# Fitting a nanobody to a Rhodobacterales cAMP-binding protein

How do you grip a surface where greasy side chains lie among histidines, charges and exposed backbone? A binder has to cover the hydrocarbon without burying polar groups that lack partners. That is the problem posed by this patch of strands and loops on a cAMP-binding protein from Rhodobacterales.

The target sequence, possibly a single domain: MAVFFNFKAGQTIYKASTMPDGAYIVHSGEVDLVSPGHMHLTTLHAGEIFGEIGQLLDERRTVNAIARTDCILTHVSSAVLTQKMEKVDPAIKGIIRALATRLTEANSTNEKIWSELQMYKSLT

The starting nanobody: QVQLVESGGGLVRTGGSLRLSCAASGSILSLNLVKWYRQAPGLQREWIATILPDGTTGYASSVEGRFTGSRENEETVYLYLNNLEPEDTAVYYCEVYDAFSRKSYWGQGTQVTVSS

In silico complex, binder last:
């Protein structure tokens, strides 16, 4: 039985650097993913999963998740995700981990570039 | 081309049961969260059930305990309607958000009519 969580627009769902306790799926509404340096990364809609990267890599959350609108989420626990990953072909697990790592690195690179751009803009 | 086809509606008496189907070719149903809605005449569309890719389900309080969603296979999702009441009379829709195309797809609906 799915468990539903309600968030009001502007509420933080989780913060960067916290340990994951699973992932979320957007049931209704929209969620923003935002870097630790406050760069907007993407907006997620109903049906999309997030928070999976830290869980898959056994690492802390790399981004902030914030309700963009009033939204309802469903939670997928760490235990469920681990159980599902145990059933996956090892070659496919390797591909998933590689893609998750590359995405994390791309986000980090984009934030460094974005942060430098913000600094230049402030110097007039 | 994504097309969802609902079926299984009909006329039943109070206390009766129906099984609705939502079908689509390919993996769009199996990879994504599937929702069931209904719309009674003159009312707004109402969410009633959600089926996650792993088969876990959630329900609106108005139908919890009477309706059951399930996945049959990659291309078919069911909604079992039990202990039907006249108030359950509506057009029933399935909906899927395809994360790949970033679009929601709806079926044309299936009519459920519950008589006294």
């Amino acid at each position: 039985m799915a468990v539903f969580f309600n968030f009001k627009a502007g509420q933080t769902i989780y913060k960067a650097s916290t340990m994951p306790d699973g992932a979320y799926i957007v049931h209704s509404g929209e969620v923003d993913l935002v870097s630790p340096g406050h760069m907007h990364l993407t907006t997620l809609h109903a049906g999309e999963i997030f928070g999976e990267i830290g869980q898959l890599l056994d690492e802390r959350r790399t981004v902030n998740a914030i309700a963009r609108t009033d939204c309802i989420l469903t939670h997928v626990s760490s235990a469920v995700l681990t159980q599902k990953m145990e059933k996956v072909d090892p070659a496919i697990k390797g591909i998933i981990r590689a893609l998750a790592t590359r995405l994390t690195e791309a986000n980090s690179t984009n934030e460094k570039i974005w942060s430098e751009l913000q600094m230049y803009k402030s110097l007039t | 081309q994504v097309q969802l086809v609902e079926s299984g509606g009909g006329l039943v008496r109070t206390g009766g049961s129906l099984r609705l189907s939502c079908a689509a070719s390919g993996s769009i149903l199996s990879l994504n969260l599937v929702k069931w809605y209904r719309q009674a005449p003159g009312l707004q569309r109402e969410w009633i059930a959600t089926i996650l890719p792993d088969g876990t389900t959630g329900y609106a309080s108005s139908v919890e305990g009477r309706f059951t969603g399930s996945r049959e296979n990659e291309e078919t999702v069911y909604l079992y309607l039990n202990n039907l009441e006249p108030e359950d009379t509506a057009v029933y829709y399935c909906e899927v958000y395809d994360a790949f195309s970033r679009k929601s797809y709806w079926g044309q609906g299936t009519q459920v009519t519950v008589s006294s």

Nothing here is measured: every structure and every effect on binding is a prediction. Residues are numbered sequentially along each chain, without an antibody numbering scheme.

Initially, the binder's K35, W47 and T50 gather around target H27, its CDR2 loop reaches target A2, T74 and K84, and its Y97 in CDR3 lies against target H45, A46 and E48. Each design modifies the running best, beginning with this nanobody.

## K35S

Problem: Is the K35S variant predicted to lose affinity for the target?

Solution: Yes, a great deal. Binder K35, in CDR1, lies against target H27 and hydrogen-bonds to its backbone. Serine is probably too short to do either, and no reliable complex emerges.

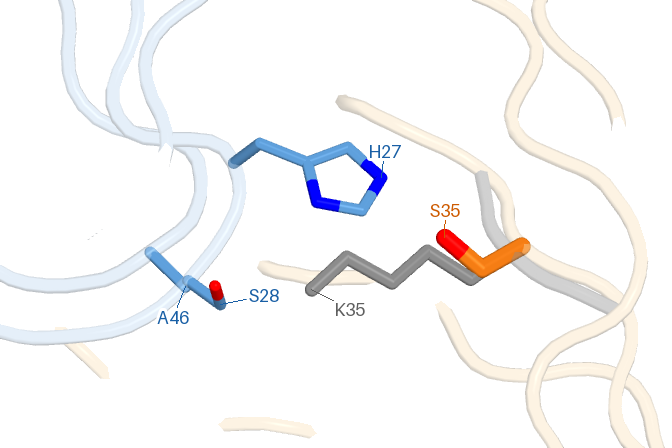
K35S overlaid on the earlier pose near target H27, S28 and A46, with the old side chain gray, the new one orange and target residues blue. Here and below, any dashes link polar atoms that lie close in one sampled model; only those that persist from model to model count as bonds in the text.

## T57Y, G58E and Y59W

Problem: What happens to binding when the binder carries T57Y, G58E and Y59W?

Solution: It probably deteriorates sharply. In CDR2, binder T57 makes a backbone hydrogen bond with target A2, while G58 and Y59 graze target F4. Three larger side chains may crowd this stretch, but the variant's placement is uncertain and no single replacement can be blamed.

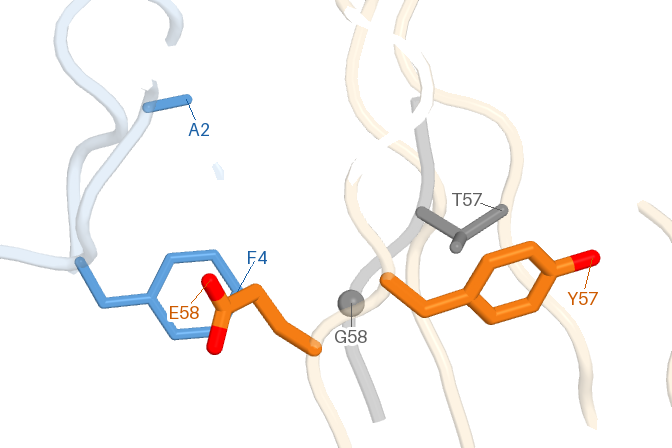
G58E and T57Y near target A2 and F4.

## K35S, T50A and Y97H

Problem: I need a binder at least as good as the running best. Does K35S with T50A and Y97H clear that bar?

Solution: No, it is predicted to fall far short, with no dependable binding mode. Alanine lacks the hydroxyl that binder T50 offers target H27, and histidine shrinks the ring resting on target A46. K35S is already damaging alone, so the other effects stay hidden.

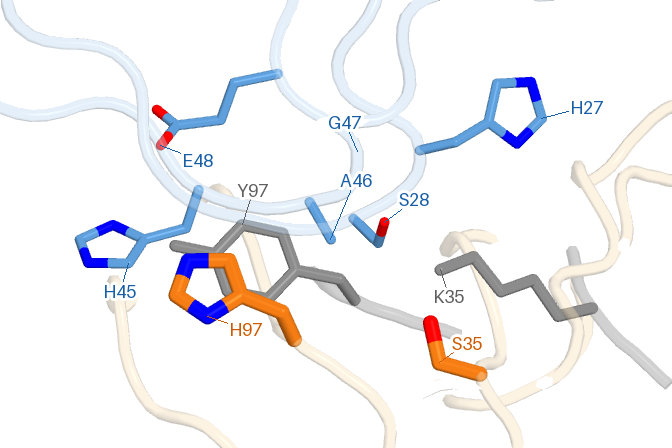
Y97H and K35S with target H27, S28 and H45 through E48.

## T57P

Problem: Does the T57P variant lose affinity?

Solution: No, it gains predicted affinity and becomes the running best. The backbone hydrogen bond to target A2 survives, while binder L33 picks up target I25 and binder E64 picks up target M1. Proline has no amide hydrogen but still accepts bonds through its carbonyl, and its ring may steady CDR2 in a useful shape.

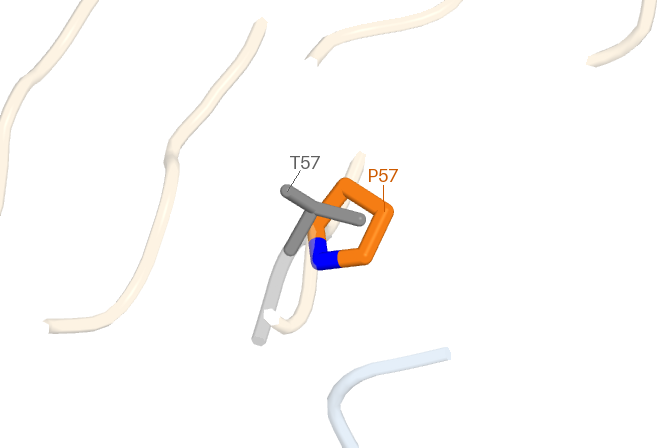
T57P, with no target residue close enough to be drawn.

## L52F, G58S and Y97W

Problem: How does binding respond to L52F, G58S and Y97W?

Solution: It probably weakens severely. Binder L52 and G58 only brush the target around A2, whereas Y97 rests on target A46, G47 and E48. Every replacement adds bulk, but without a trustworthy complex the culprit is unclear.

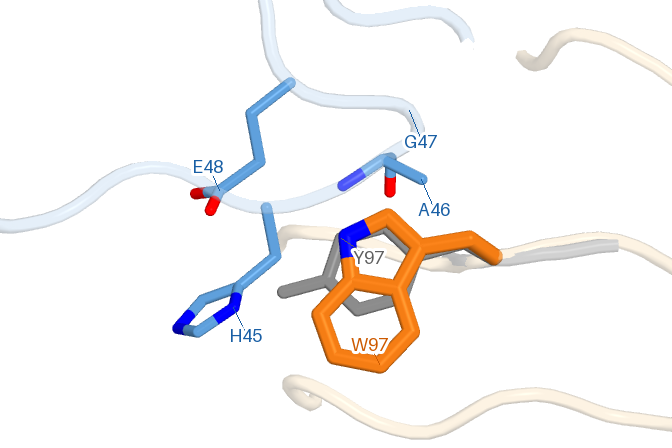
Y97W overlaid on the earlier pose beside target H45 through E48.

## L33Q

Problem: Does L33Q at least match the running best?

Solution: No, predicted binding is far weaker, and no convincing fit appears. Binder L33, in CDR1, sits against target I25. Glutamine brings a polar amide to that greasy contact, plausibly giving up water without finding a replacement partner.

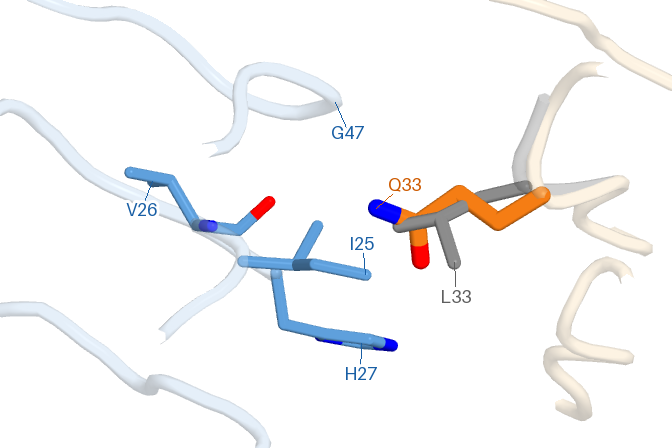
L33Q overlaid on the earlier pose near target I25, H27 and G47.

## L33M

Problem: Does L33M cost the binder affinity?

Solution: No, predicted affinity rises, and L33M joins T57P in the running best. Methionine trades leucine's contact with target I25 for H27, A46 and G47. Elsewhere, binder D54 forms a salt bridge with target K84, and binder Y97 leaves G47. Methionine is flexible like glutamine but nonpolar like leucine, a combination that seems to suit this spot.

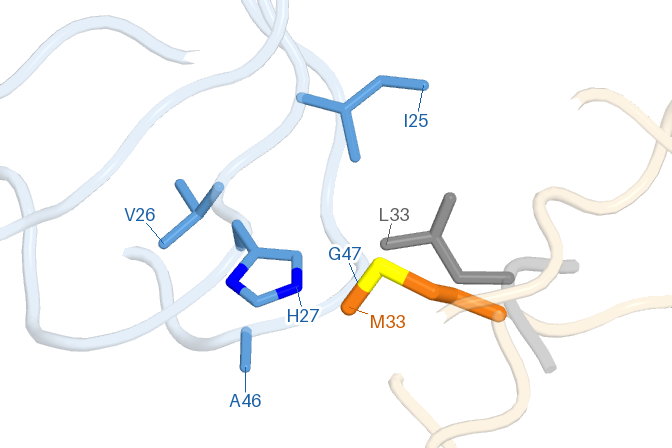
L33M among target I25, H27, A46 and G47.

## Y59R

Problem: What happens to binding with Y59R?

Solution: It probably stays level, so the running best keeps tyrosine. Either side chain rests on target M1, and binder P57 now touches M1 too. Arginine's hydrocarbon stem may substitute for the ring at the target's chain end.

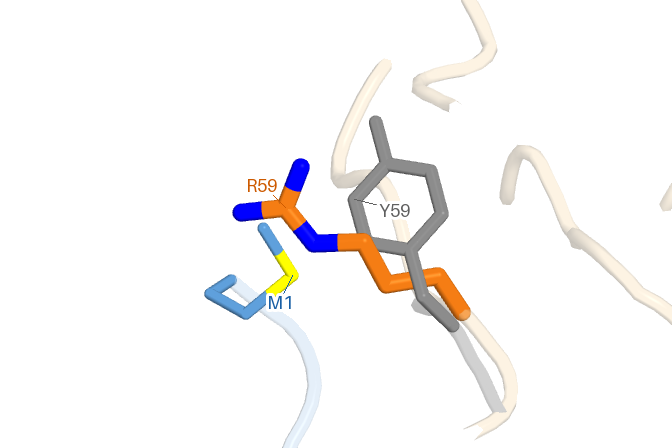
Y59R beside target M1.

## R102T

Problem: Is the R102T variant at least as good as the running best?

Solution: No, it is expected to bind far more weakly. Binder R102, in CDR3, hydrogen-bonds to the backbone of target T43 and forms a salt bridge with target E48. Threonine has neither the reach nor the charge, which likely explains why no credible complex forms.

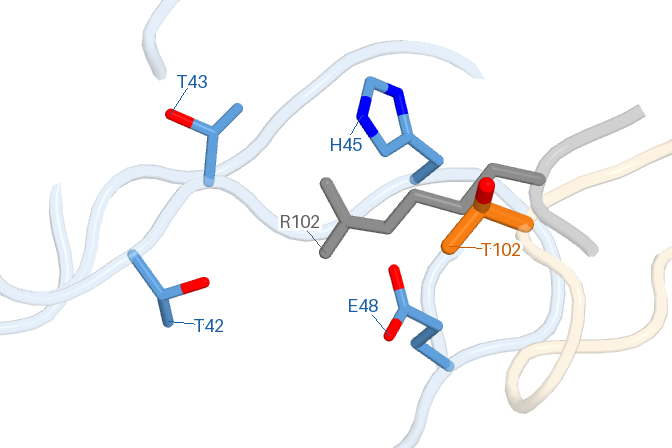
R102T near target T42, T43, H45 and E48.

## M33Q, D54Y and R102N

Problem: Does the variant with M33Q, D54Y and R102N lose affinity?

Solution: Yes, the predicted loss is large, and the docking is unreliable. Tyrosine and asparagine remove the charges that pair with target K84 and E48, while glutamine puts an amide where methionine meets target H27, A46 and G47. Their individual costs cannot be separated.

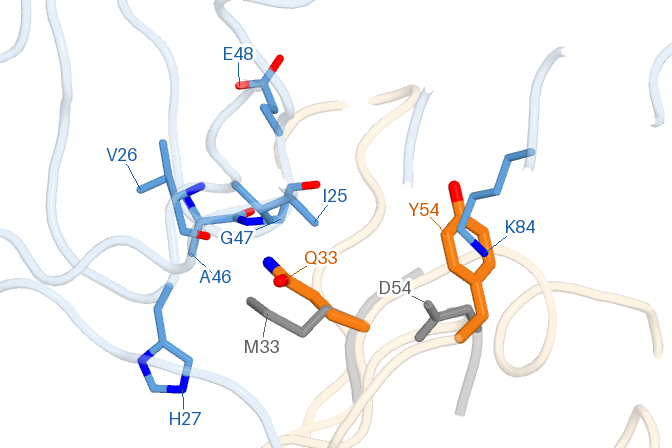
M33Q and D54Y overlaid on the earlier pose with target H27, A46, G47 and K84.

## T56D

Problem: What does T56D do to binding?

Solution: Binding probably deteriorates. Binder T56, in CDR2, nestles against target M1 and A2, which aspartate hardly reaches. Binder M33 also loses target G47. A carboxylate, which prefers water, seems poorly suited to these nonpolar side chains.

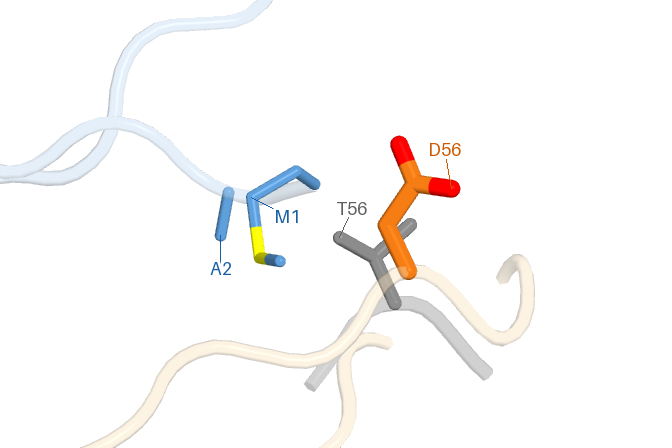
T56D beside target M1 and A2.

## K35H

Problem: Does K35H meet the bar set by the running best?

Solution: No, it is predicted to miss widely, leaving no well-defined complex. Histidine can donate a hydrogen bond, but is shorter, stiffer and usually neutral. Like serine, it probably cannot reproduce lysine's reach to the backbone of target H27.

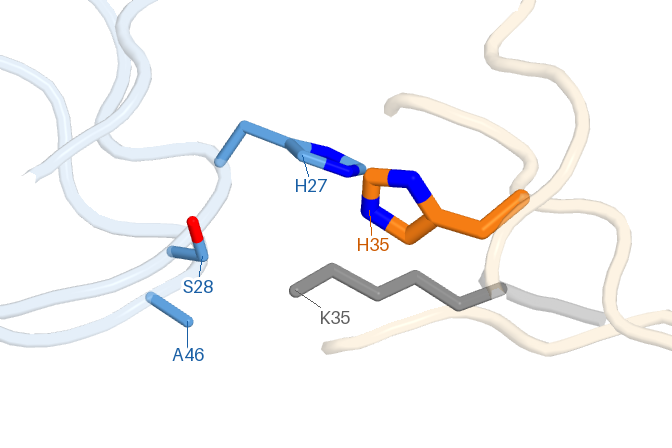
K35H near target H27, S28 and A46.

## G58F

Problem: Does the G58F variant lose affinity?

Solution: Yes, predicted affinity falls. Where glycine only skims the target, phenylalanine presses on A2, F4 and T74. However, binder L52 loses target T74, and binder T56 loses target M1 and A2. The ring apparently wins its contacts at its neighbors' expense.

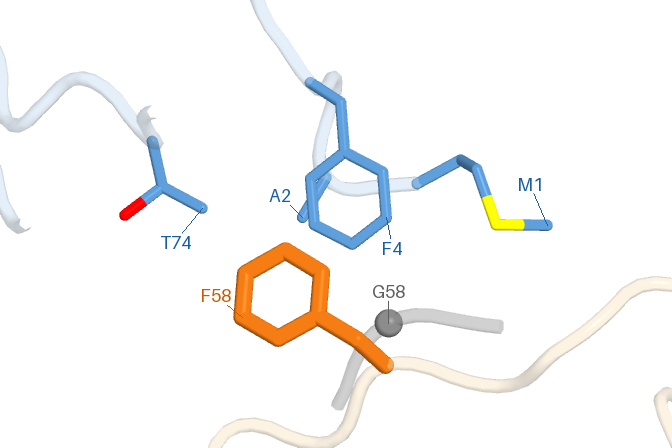
G58F among target M1, A2, F4 and T74.

## P57K, Y97W and R102S

Problem: What happens to binding with P57K, Y97W and R102S?

Solution: It probably drops steeply, and no arrangement is convincing. The binder gives up its rigid proline beside target A2, enlarges the ring on target H45 and A46, and loses the arginine that holds target T43 and E48. Judging by R102T, that last change could suffice, though it is not isolated here.

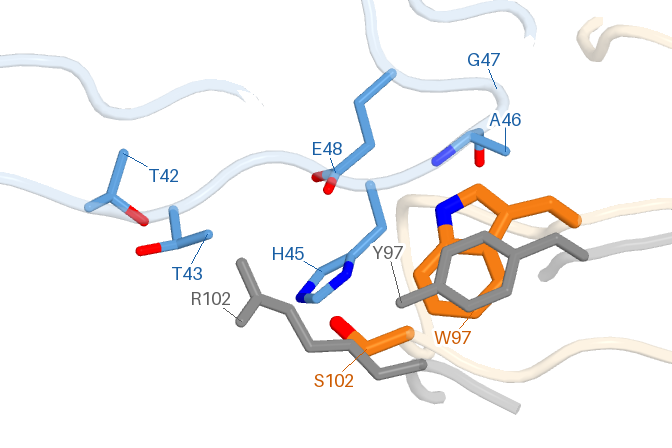
Y97W and R102S near target T42, T43 and H45 through E48.

## L52F, Y97P and A99T

Problem: Does the variant with L52F, Y97P and A99T match the running best?

Solution: Yes, it is predicted to surpass it, and all three replacements carry forward. In CDR2, F52 keeps leucine's contact with target T74 and adds A2, F4 and I25, a largely hydrophobic patch suited to an aromatic ring. In CDR3, P97 keeps target A46 but releases H45, which binder R102 now touches. T99 settles on target G47 and E48, where alanine only grazed E48.

The gain belongs to the set. L52F also appears in the much weaker design with G58S and Y97W, so its companions evidently matter.

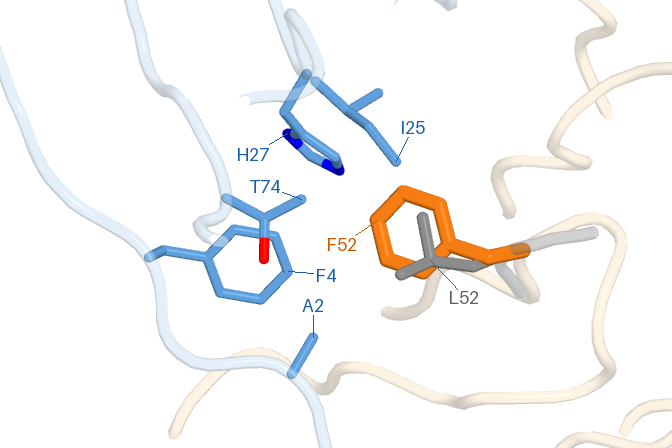
L52F among target A2, F4, I25, H27 and T74.

## D54E, T56V and G58N

Problem: Do D54E, T56V and G58N reduce affinity?

Solution: Yes, the predicted reduction is large, with no secure placement. Glutamate lengthens the acid facing target K84, valine removes a hydroxyl beside target M1 and A2, and asparagine adds bulk near target F4. The first two look conservative, and the contacts do not reveal the cause.

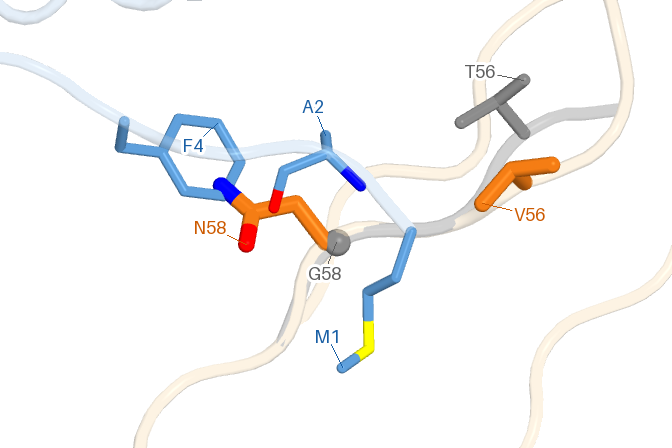
T56V and G58N overlaid on the earlier pose near target M1, A2 and F4.

## F100L

Problem: What happens to binding when the binder carries F100L?

Solution: It probably stays level, and phenylalanine is retained. Neither side chain at this CDR3 position keeps a lasting hold on the target, so there is apparently little to gain or lose.

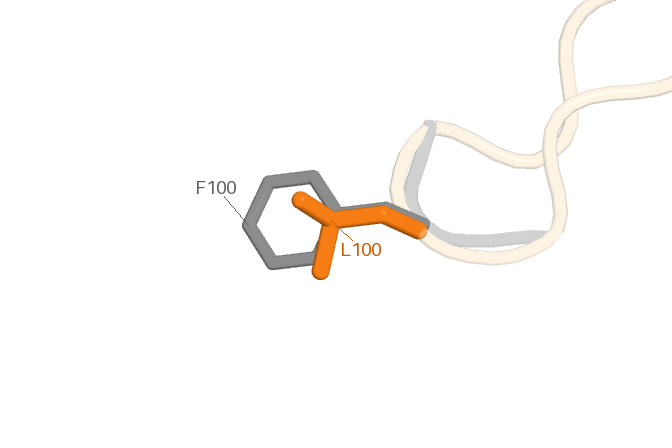
F100L, with no target residue close enough to be drawn.

## The final design

The best design overall carries L33M, L52F, T57P, Y97P and A99T. Its interface is confidently modelled, and its predicted binding is far better than the starting nanobody's.

Its sequence: QVQLVESGGGLVRTGGSLRLSCAASGSILSLNMVKWYRQAPGLQREWIATIFPDGTPGYASSVEGRFTGSRENEETVYLYLNNLEPEDTAVYYCEVPDTFSRKSYWGQGTQVTVSS

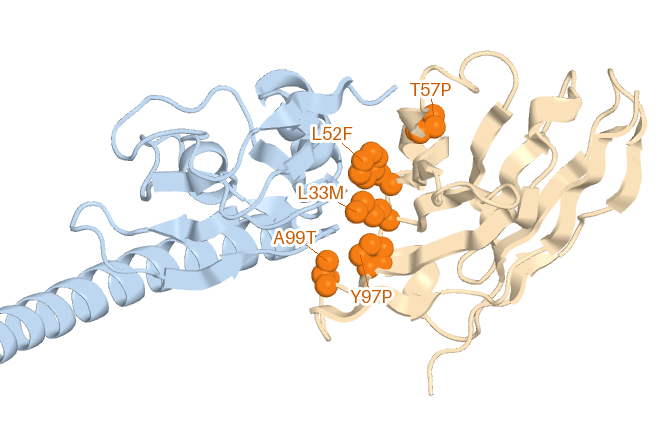
The final complex, with the target pale blue, the binder pale orange and the side chains changed from the start as orange spheres.

## What this target wants

The predictions favor long, positively charged side chains at two binder positions: K35 for the backbone of target H27, and R102 for target T42, T43 and E48. Binder W47 and T50 add hydrogen bonds to H27, and the acidic D54 pairs with target K84, although none of these three is tested alone.

Around those polar contacts, they favor flexible, nonpolar methionine at binder position 33, threonine at 56 against target M1 and A2, and proline at 57, which preserves the backbone bond to A2. An aromatic F52 over target F4 and I25 is favored together with compact P97 and T99 along target A46 through E48. Positions 59 and 100 tolerate the one replacement each receives alone.

The predictions argue against shortening K35 or R102, against glutamine at 33 and against aspartate at 56. Position 58 seems best left as glycine: every design that enlarges it fares worse, though only phenylalanine is tried alone.